Student: The target is a prevent-host-death family protein from Actinomycetes: MTAIPAEANLSDLLNKPKATLARLASSRRILLHRRDAEDLVITTAERAAADSAMVRDTTRLFREMMRQDPMVMTLAVQVLPAVFPWVRHLPEDARKEFAAKWLDVLAAAGELDNGAAVETVVAAWQHTAEIYADPELFAILTRDHDGTDYGPVPPPVIPE

The starting minibinder is: MAFFAELNIQNQKKYGEIDPDATFEVVKKYLKKWKRENRNSFSEEDREEIRKDFKKMLLEQGKSEKEAERIGKLMTKDFSVWVLEQQELKSQ

The predicted pose of the binder on its target:
């Protein structure tokens, strides 16, 4: 069993389907290139399910460890920057919230083979960290109103 | 700052799969514009521009014209509410 991923063009699949798909016997998946669209991945349903199960099972192990020992969550939050470097910009309570949510959606994604919810959660927390790291955005959202500086533009309509 | 993460997650629940990175780019654009213009809220002109930018984003994702219009209006409302909530927390 080779570790080298197979690659093909969509035209290869359309013109030589038997030969193209036969490569699944020696590669777990085929990366399928399209001219003006995102790459696709071809594999068997059984292999896709096995990969999802691996994520689900790993996530379940971590969650059970955290349930049995509260220090496991503390350690997980401490090492989180090794996985997502941007979490360094988040305060500790936000890091804990992210970790809990991320593991929760990972377990569901592995069971349903649906990574979109995971991507949404990671992106949402990365954007939150970007706000903390951007002085302009941070100042806007944490603004101290005791000495607000007015610009030279005409006054806007201000809601109460 | 869990409020911003919540906005993205609620968009996914309410409107289906929405590009969170493209959404964040629209949000950043108008927060920075608001700061540069030193205003406390979005004007009606601002809301119209925000709505158009969300609609454009949704059309580029492949939403229909009708869905992009509907969702763009709702996302603009949700963003405006979120901004006011941030101001109320800080202006007290």
């Amino acid at each position: 069993m080779t570790a080298i991923p197979a690659e093909a063009n969509l035209s290869d699949l359309l013109n030589k389907p038997k030969a193209t798909l036969a490569r699944l016997a020696s590669s777990r998946r085929i990366l399928l290139h399209r001219r003006d669209a995102e790459d696709l991945v071809i594999t068997t349903a059984e292999r896709a399910a096995a990969d999802s199960a691996m994520v689900r099972d790993t996530t379940r192990l971590f969650r059970e460890m955290m349930r049995q020992d509260p220090m496991v969550m503390t350690l997980a939050v401490q090492v989180l920057p090794a996985v997502f470097p941007w979490v360094r910009h988040l305060p500790e309570d936000a890091r804990k919230e992210f970790a809990a949510k991320w593991l929760d959606v990972l377990a569901a994604a592995g069971e349903l083979d649906n990574g979109a919810a995971v991507e949404t959660v990671v992106a949402a927390w990365q954007h939150t960290a970007e706000i903390y790291a951007d002085p302009e955005l941070f100042a806007i959202l944490t603004r101290d109103h005791d000495g607000t500086d007015y610009g030279p533009v005409p006054p806007p309509v201000i809601p109460e | 700052m869990a409020f911003f993460a919540e906005l993205n997650i609620q968009n996914q629940k309410k409107y289906g799969e929405i590009d969170p990175d493209a959404t964040f780019e629209v949000v950043k654009k108008y927060l920075k514009k608001w700061k540069r213009e030193n205003r406390n809220s979005f004007s009606e002109e601002d809301r119209e521009e925000i709505r158009k930018d969300f609609k454009k984003m949704l059309l580029e994702q492949g939403k229909s014209e009708k869905e992009a219009e509907r969702i763009g209006k709702l996302m603009t409302k949700d963003f405006s509410v979120w901004v006011l909530e941030q101001q109320e927390l800080k202006s007290q």

Tutor: Every structure and effect on binding here is computed, a presumably reasonable guess rather than a measurement.

Student: Which way does affinity move with the binder mutation Gln86Tyr?

Tutor: Downward, by prediction. Gln86, in helix 4, has no steady target contact, yet with tyrosine the binder cannot be placed reliably. The contacts don't explain this. The start remains our reference.

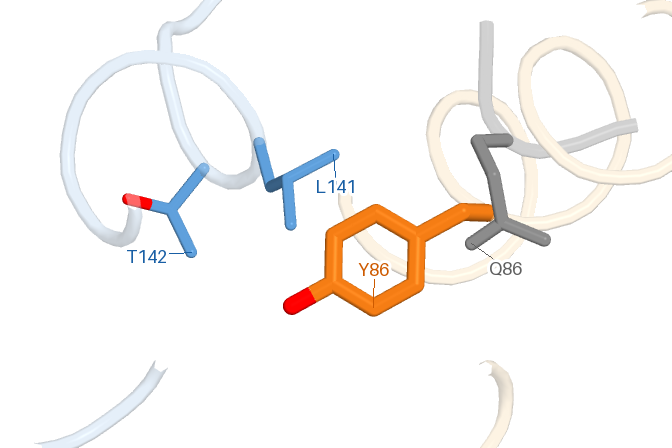
Gln86Tyr near target Leu141 and Thr142, with the old side chain gray, the new one orange and target residues blue. These views use one predicted model apiece and draw its polar contacts as dashes; only those that persist from model to model count as bonds in the text.

Student: Is the Ala2Val, Phe24Leu mutant tighter or looser than the reference?

Tutor: Predicted looser. Ala2, in the opening loop, only grazes target Glu97, while Phe24 in helix 2 rests against target His127, Glu130 and Ile131. The mutant's placement is uncertain. Leucine may cover that helical surface less well than a broad ring, though neither mutation is tested alone.

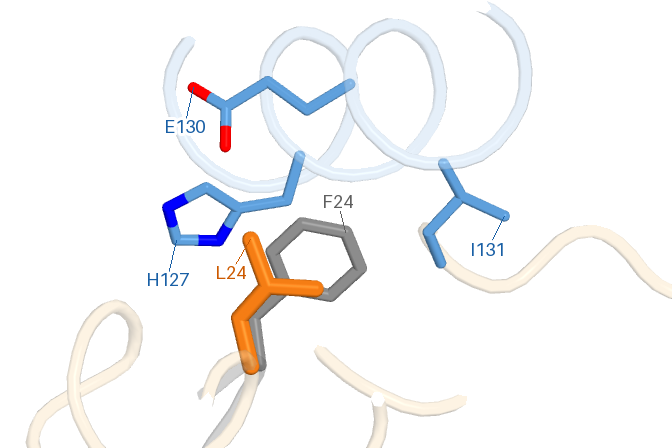
Phe24Leu beside target His127, Glu130 and Ile131.

Student: I only have budget for improvements. Does Phe24Leu with Asn40Tyr and Lys90Tyr qualify?

Tutor: It doesn't; predicted binding falls sharply. Besides losing the ring, it replaces Lys90 of helix 4, which touches target Thr142, and the binder's loop residue Asn40, which has no steady partner. No dependable complex emerges to show what the tyrosines do.

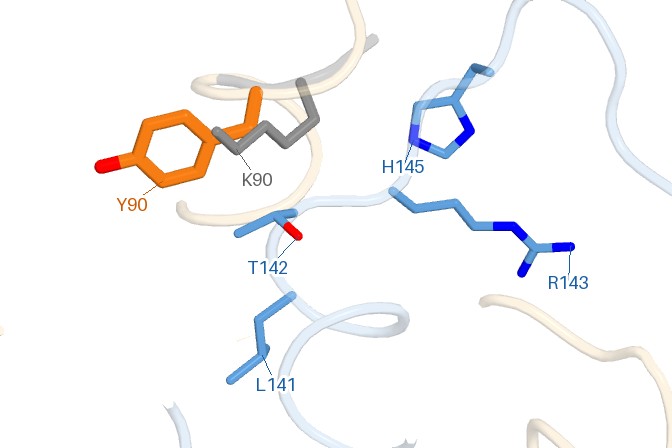
Lys90Tyr, overlaid on the reference pose, near target Leu141, Thr142 and Arg143.

Student: Is binding gained or reduced with Leu31Tyr and Asn38Lys?

Tutor: Reduced, in the prediction. Leu31 in helix 2 meets target Ile140 and Leu141, and loop residue Asn38 meets target Tyr150. The mutant has no clear binding position. Tyrosine may be too bulky for that hydrophobic spot, but the lysine could also be responsible.

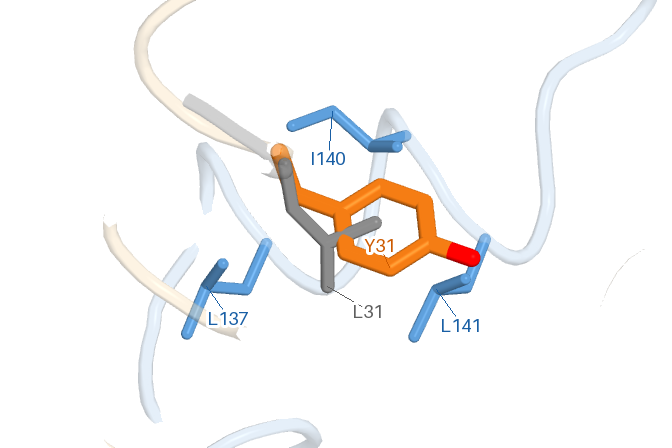
Leu31Tyr, overlaid on the reference pose, near target Leu137, Ile140 and Leu141.

Student: Real talk, is Pro20Gln with Lys77Tyr bad news?

Tutor: No, good news: predicted binding rises. Position 20 in helix 2 trades target Ala123 for Thr120. In helix 4, Lys77 has no steady partner, whereas Tyr77 lies against target Pro156, and aromatic rings generally pair well with proline. The binder also shifts, bringing its Lys73 to target Pro159 and its Leu84 to target Val153. Both mutations enter the reference.

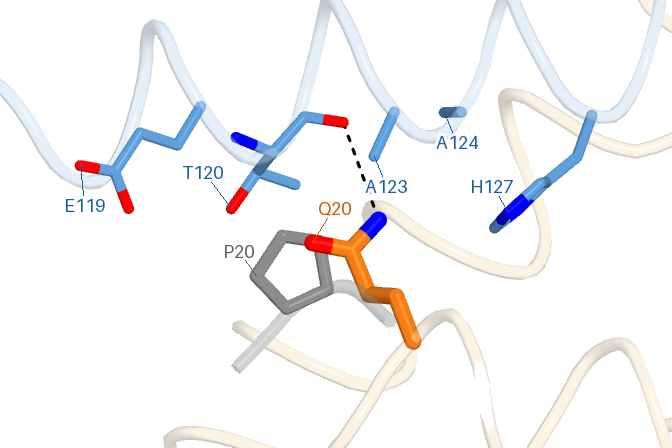
Pro20Gln near target Thr120, Ala123 and Ala124.

Student: Where does affinity go with Gln20Ile and Phe24Leu?

Tutor: Steeply downward, as modelled. Gln20 touches target Thr120 and Phe24 covers its usual patch; with both replaced, no convincing arrangement appears. Losing the ring is again a plausible cause.

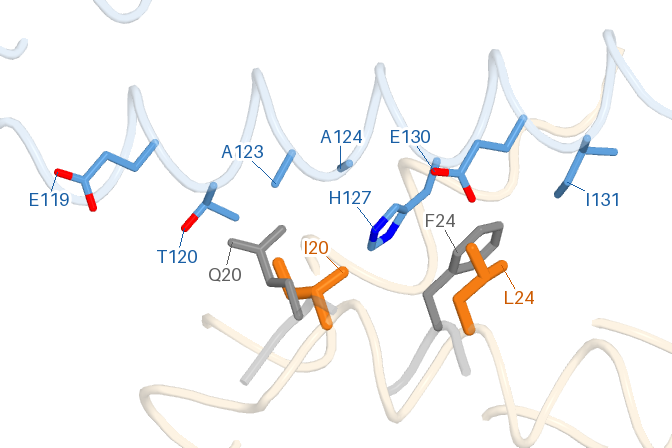
Gln20Ile and Phe24Leu near target Thr120, His127, Glu130 and Ile131.

Student: Tighter or looser with Phe4Leu, Asp21Gly and Tyr77Phe?

Tutor: Much looser, by prediction, with no trustworthy pose. In the reference, Phe4 of helix 1 contacts target His127 and Ile131, Asp21 hydrogen-bonds to that histidine, and Tyr77 meets target Pro156. Glycine removes the bonding side chain and may loosen helix 2, but the three effects can't be separated.

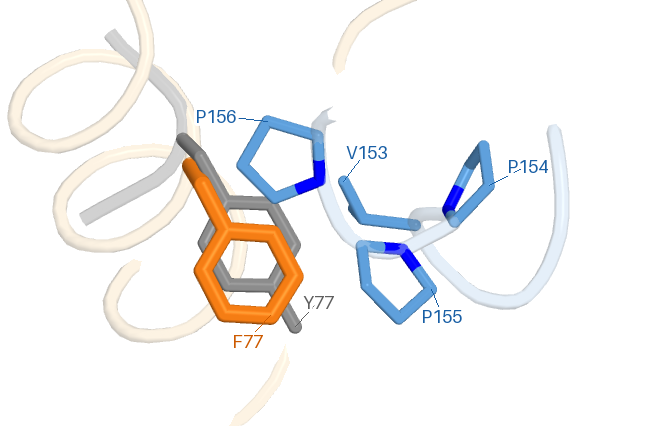
Tyr77Phe beside target Val153, Pro154, Pro155 and Pro156.

Student: Does Lys73Ile earn a place in my budget?

Tutor: It doesn't; predicted binding is about flat. In helix 4, isoleucine keeps lysine's contact with target Pro159 and adds Ile158. Other contacts appear, but binder Phe4 leaves target Ile131, so the changes may offset each other. The reference stays.

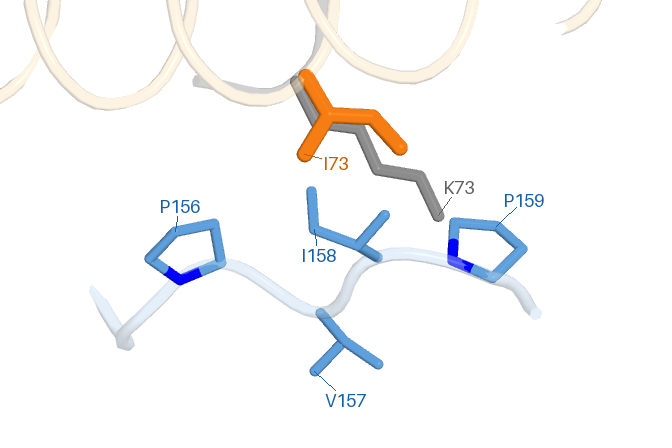
Lys73Ile near target Pro156, Ile158 and Pro159.

Student: Is binding gained or reduced with Tyr77Lys and Leu84Lys?

Tutor: Reduced, as computed. These helix 4 residues lose their hold on target Pro156 and Val153, respectively, and neither lysine finds a steady partner. Binder Trp34 and Lys73 lose contacts too. This nonpolar target loop probably prefers hydrophobic partners.

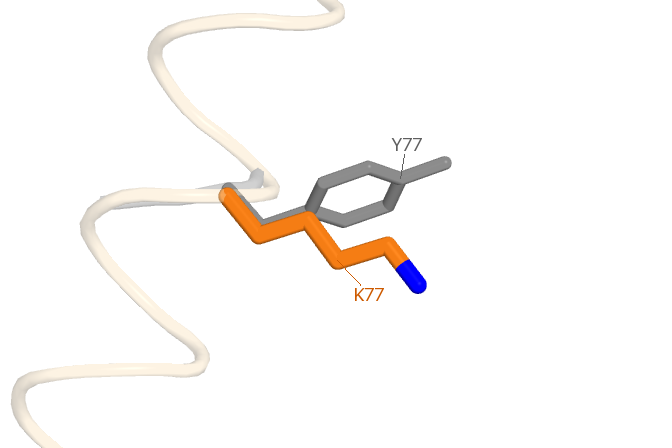
Tyr77Lys, with the reference binder overlaid on the new pose and no target residue close enough to draw.

Student: Is Val83Met bad news?

Tutor: Yes, predicted binding suffers. Neither side chain at this helix 4 position steadily touches the target, so the contacts offer no explanation.

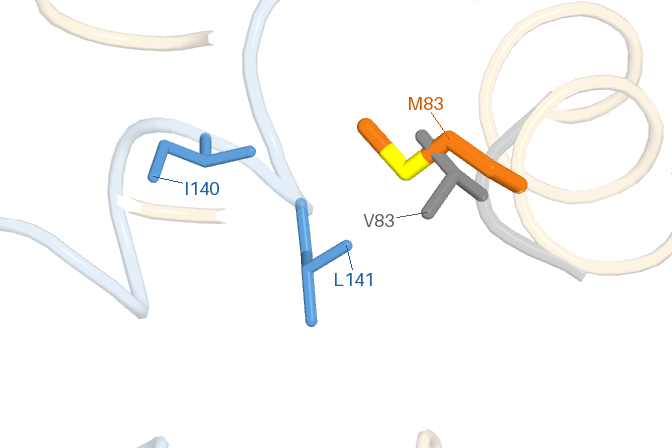
Val83Met near target Ile140 and Leu141.

Student: Which direction does affinity take with Ile9Asp?

Tutor: Upward, in the prediction. Ile9 in helix 1 only brushes target Lys101, Thr120, Val121 and Ala124. Aspartate forms a salt bridge with that lysine, and this charge pairing likely drives the gain. The backbones of binder Met1 and Ala2 also gain hydrogen bonds to target Tyr132 and Thr128, though some packing is lost elsewhere. Asp9 joins the reference.

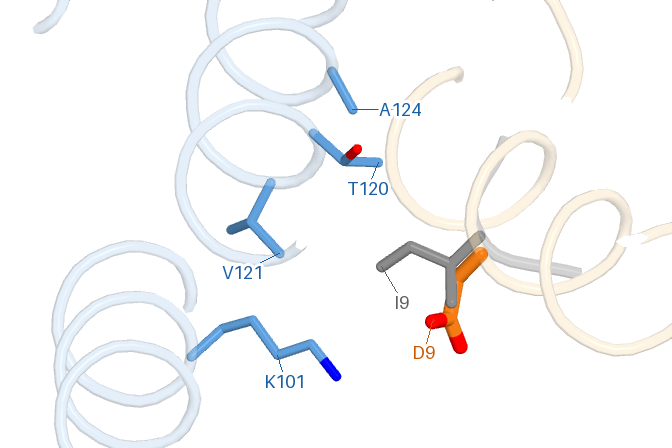
Ile9Asp near target Lys101, Thr120, Val121 and Ala124.

Student: Is the Asn38Ile, Lys90Met mutant tighter or looser than that?

Tutor: Neither; predicted affinity roughly matches, so the reference stands. Asn38 skims target Arg143 and Tyr150, and isoleucine skims only the arginine. Methionine touches target Thr142 as lysine does. Added packing on target Val153 and Pro154 brings no clear benefit.

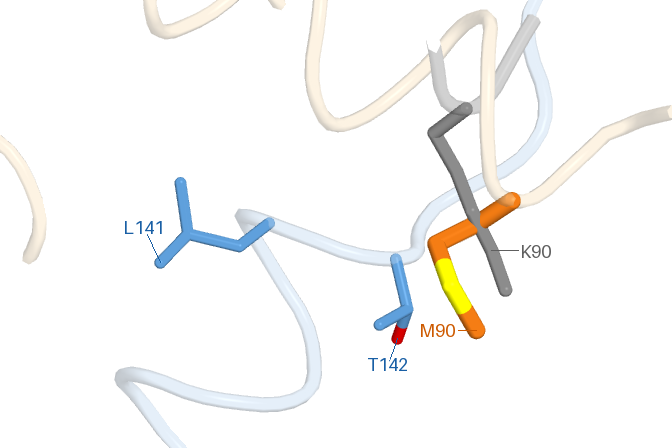
Lys90Met beside target Leu141 and Thr142.

Student: Does Asn38His with Lys90His qualify for my budget?

Tutor: No; computed binding is essentially flat. His38 loses asparagine's marginal contacts, while His90 still meets target Thr142. Both positions seem fairly tolerant.

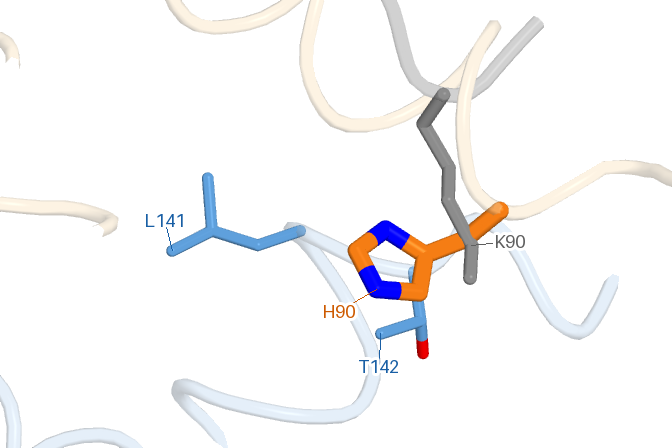
Lys90His beside target Leu141 and Thr142.

Student: Is binding gained or reduced with Gln20Ile, Phe24Leu and Gln86Glu?

Tutor: Greatly reduced, by prediction. In this reference, Gln20 hydrogen-bonds to the backbone of target Thr120 and Ala124, Phe24 holds its patch, and Gln86 touches target Leu141. The mutant has no reliable placement. Isoleucine's side chain can't make those bonds, the ring is gone, and glutamate puts charge beside a leucine; any of these could contribute.

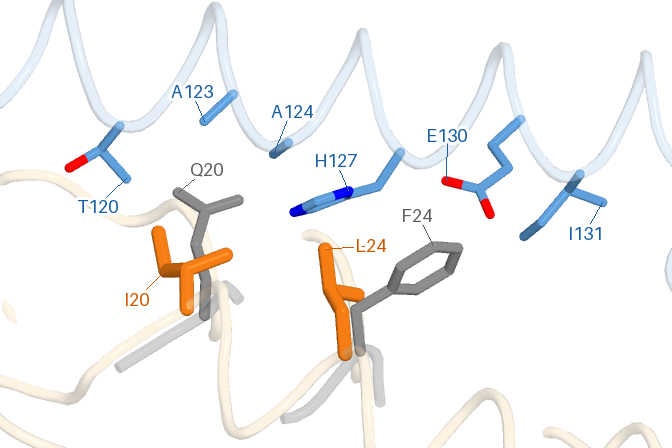
Gln20Ile and Phe24Leu, overlaid on the reference pose, near target Thr120, Ala124, His127 and Ile131.

Student: Honestly, is Met1Arg bad news?

Tutor: No, the prediction is about neutral, and Met1 stays. Either residue hydrogen-bonds to target Tyr132 through its backbone, which may be why the side chain matters little.

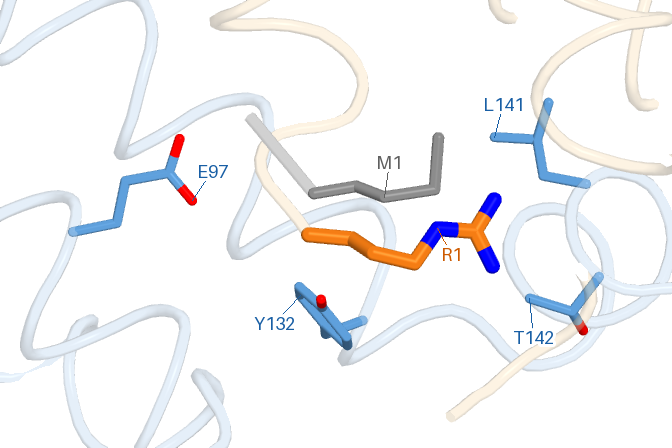
Met1Arg near target Glu97, Tyr132, Leu141 and Thr142.

Student: Which way does affinity move with Phe4Ser?

Tutor: Far downward, as modelled. Phe4 leans on target His127, and its backbone bonds to target Thr128. With serine, the pose becomes uncertain. This lone mutation suggests that the large ring anchors the start of helix 1 as a small polar group cannot.

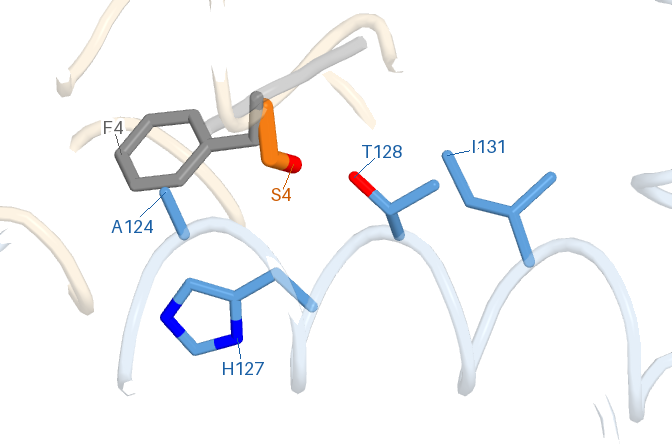
Phe4Ser near target Ala124, His127, Thr128 and Ile131.

Student: Tighter or looser with Gln20Pro, Trp34Leu and Lys73Ile?

Tutor: Predicted tighter, and all three are kept. Pro20 gives up glutamine's hydrogen bonds but sits against target Thr120 and Ala123. Leu34 in helix 2 retains tryptophan's contact with target Ile140. Ile73 reaches beyond target Pro159 to Pro156 and Ile158, and binder Arg47 and Leu74 also engage that loop. Broader nonpolar packing may help, but Lys73Ile alone is neutral in an earlier reference, so no single mutation gets the credit.

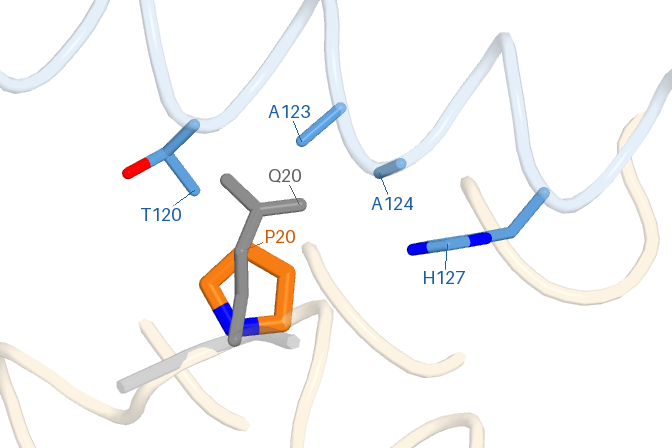
Gln20Pro near target Thr120, Ala123, Ala124 and His127.

Student: Which design ranks best overall?

Tutor: That last mutant, predicted to bind far better than the start. It differs by Ile9Asp, Trp34Leu, Lys73Ile and Lys77Tyr: MAFFAELNDQNQKKYGEIDPDATFEVVKKYLKKLKRENRNSFSEEDREEIRKDFKKMLLEQGKSEKEAERIGILMTYDFSVWVLEQQELKSQ

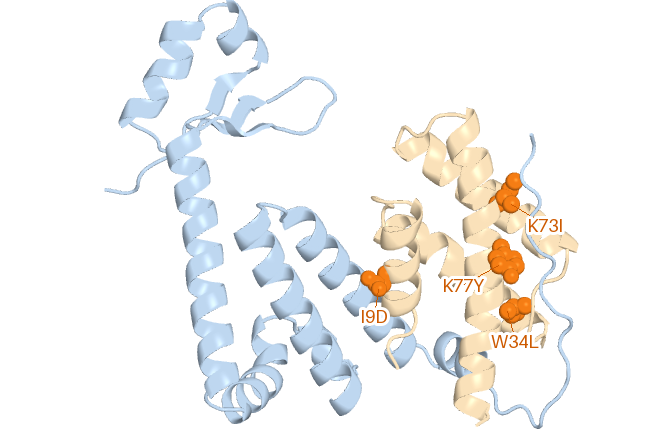
The final complex, with the target pale blue, the binder pale orange and side chains that differ from the start as orange spheres.

Student: So what does this target want from a binder?

Tutor: The predictions favor aromatic rings at binder positions 4 and 24, against the target helix around His127, although only position 4 is tested alone. They favor aspartate at 9, facing target Lys101. The best design also sets Leu31 and Leu34 against target Ile140, and Tyr77 and Ile73 along the target's proline-rich loop from Val153 to Pro159; support for these comes from combined mutations.

Binder positions 1, 38 and 90 tolerate some variation. The predictions argue against shrinking either phenylalanine, placing lysines at 77 and 84 together, pairing Leu31Tyr with Asn38Lys, or introducing Val83Met or Gln86Tyr.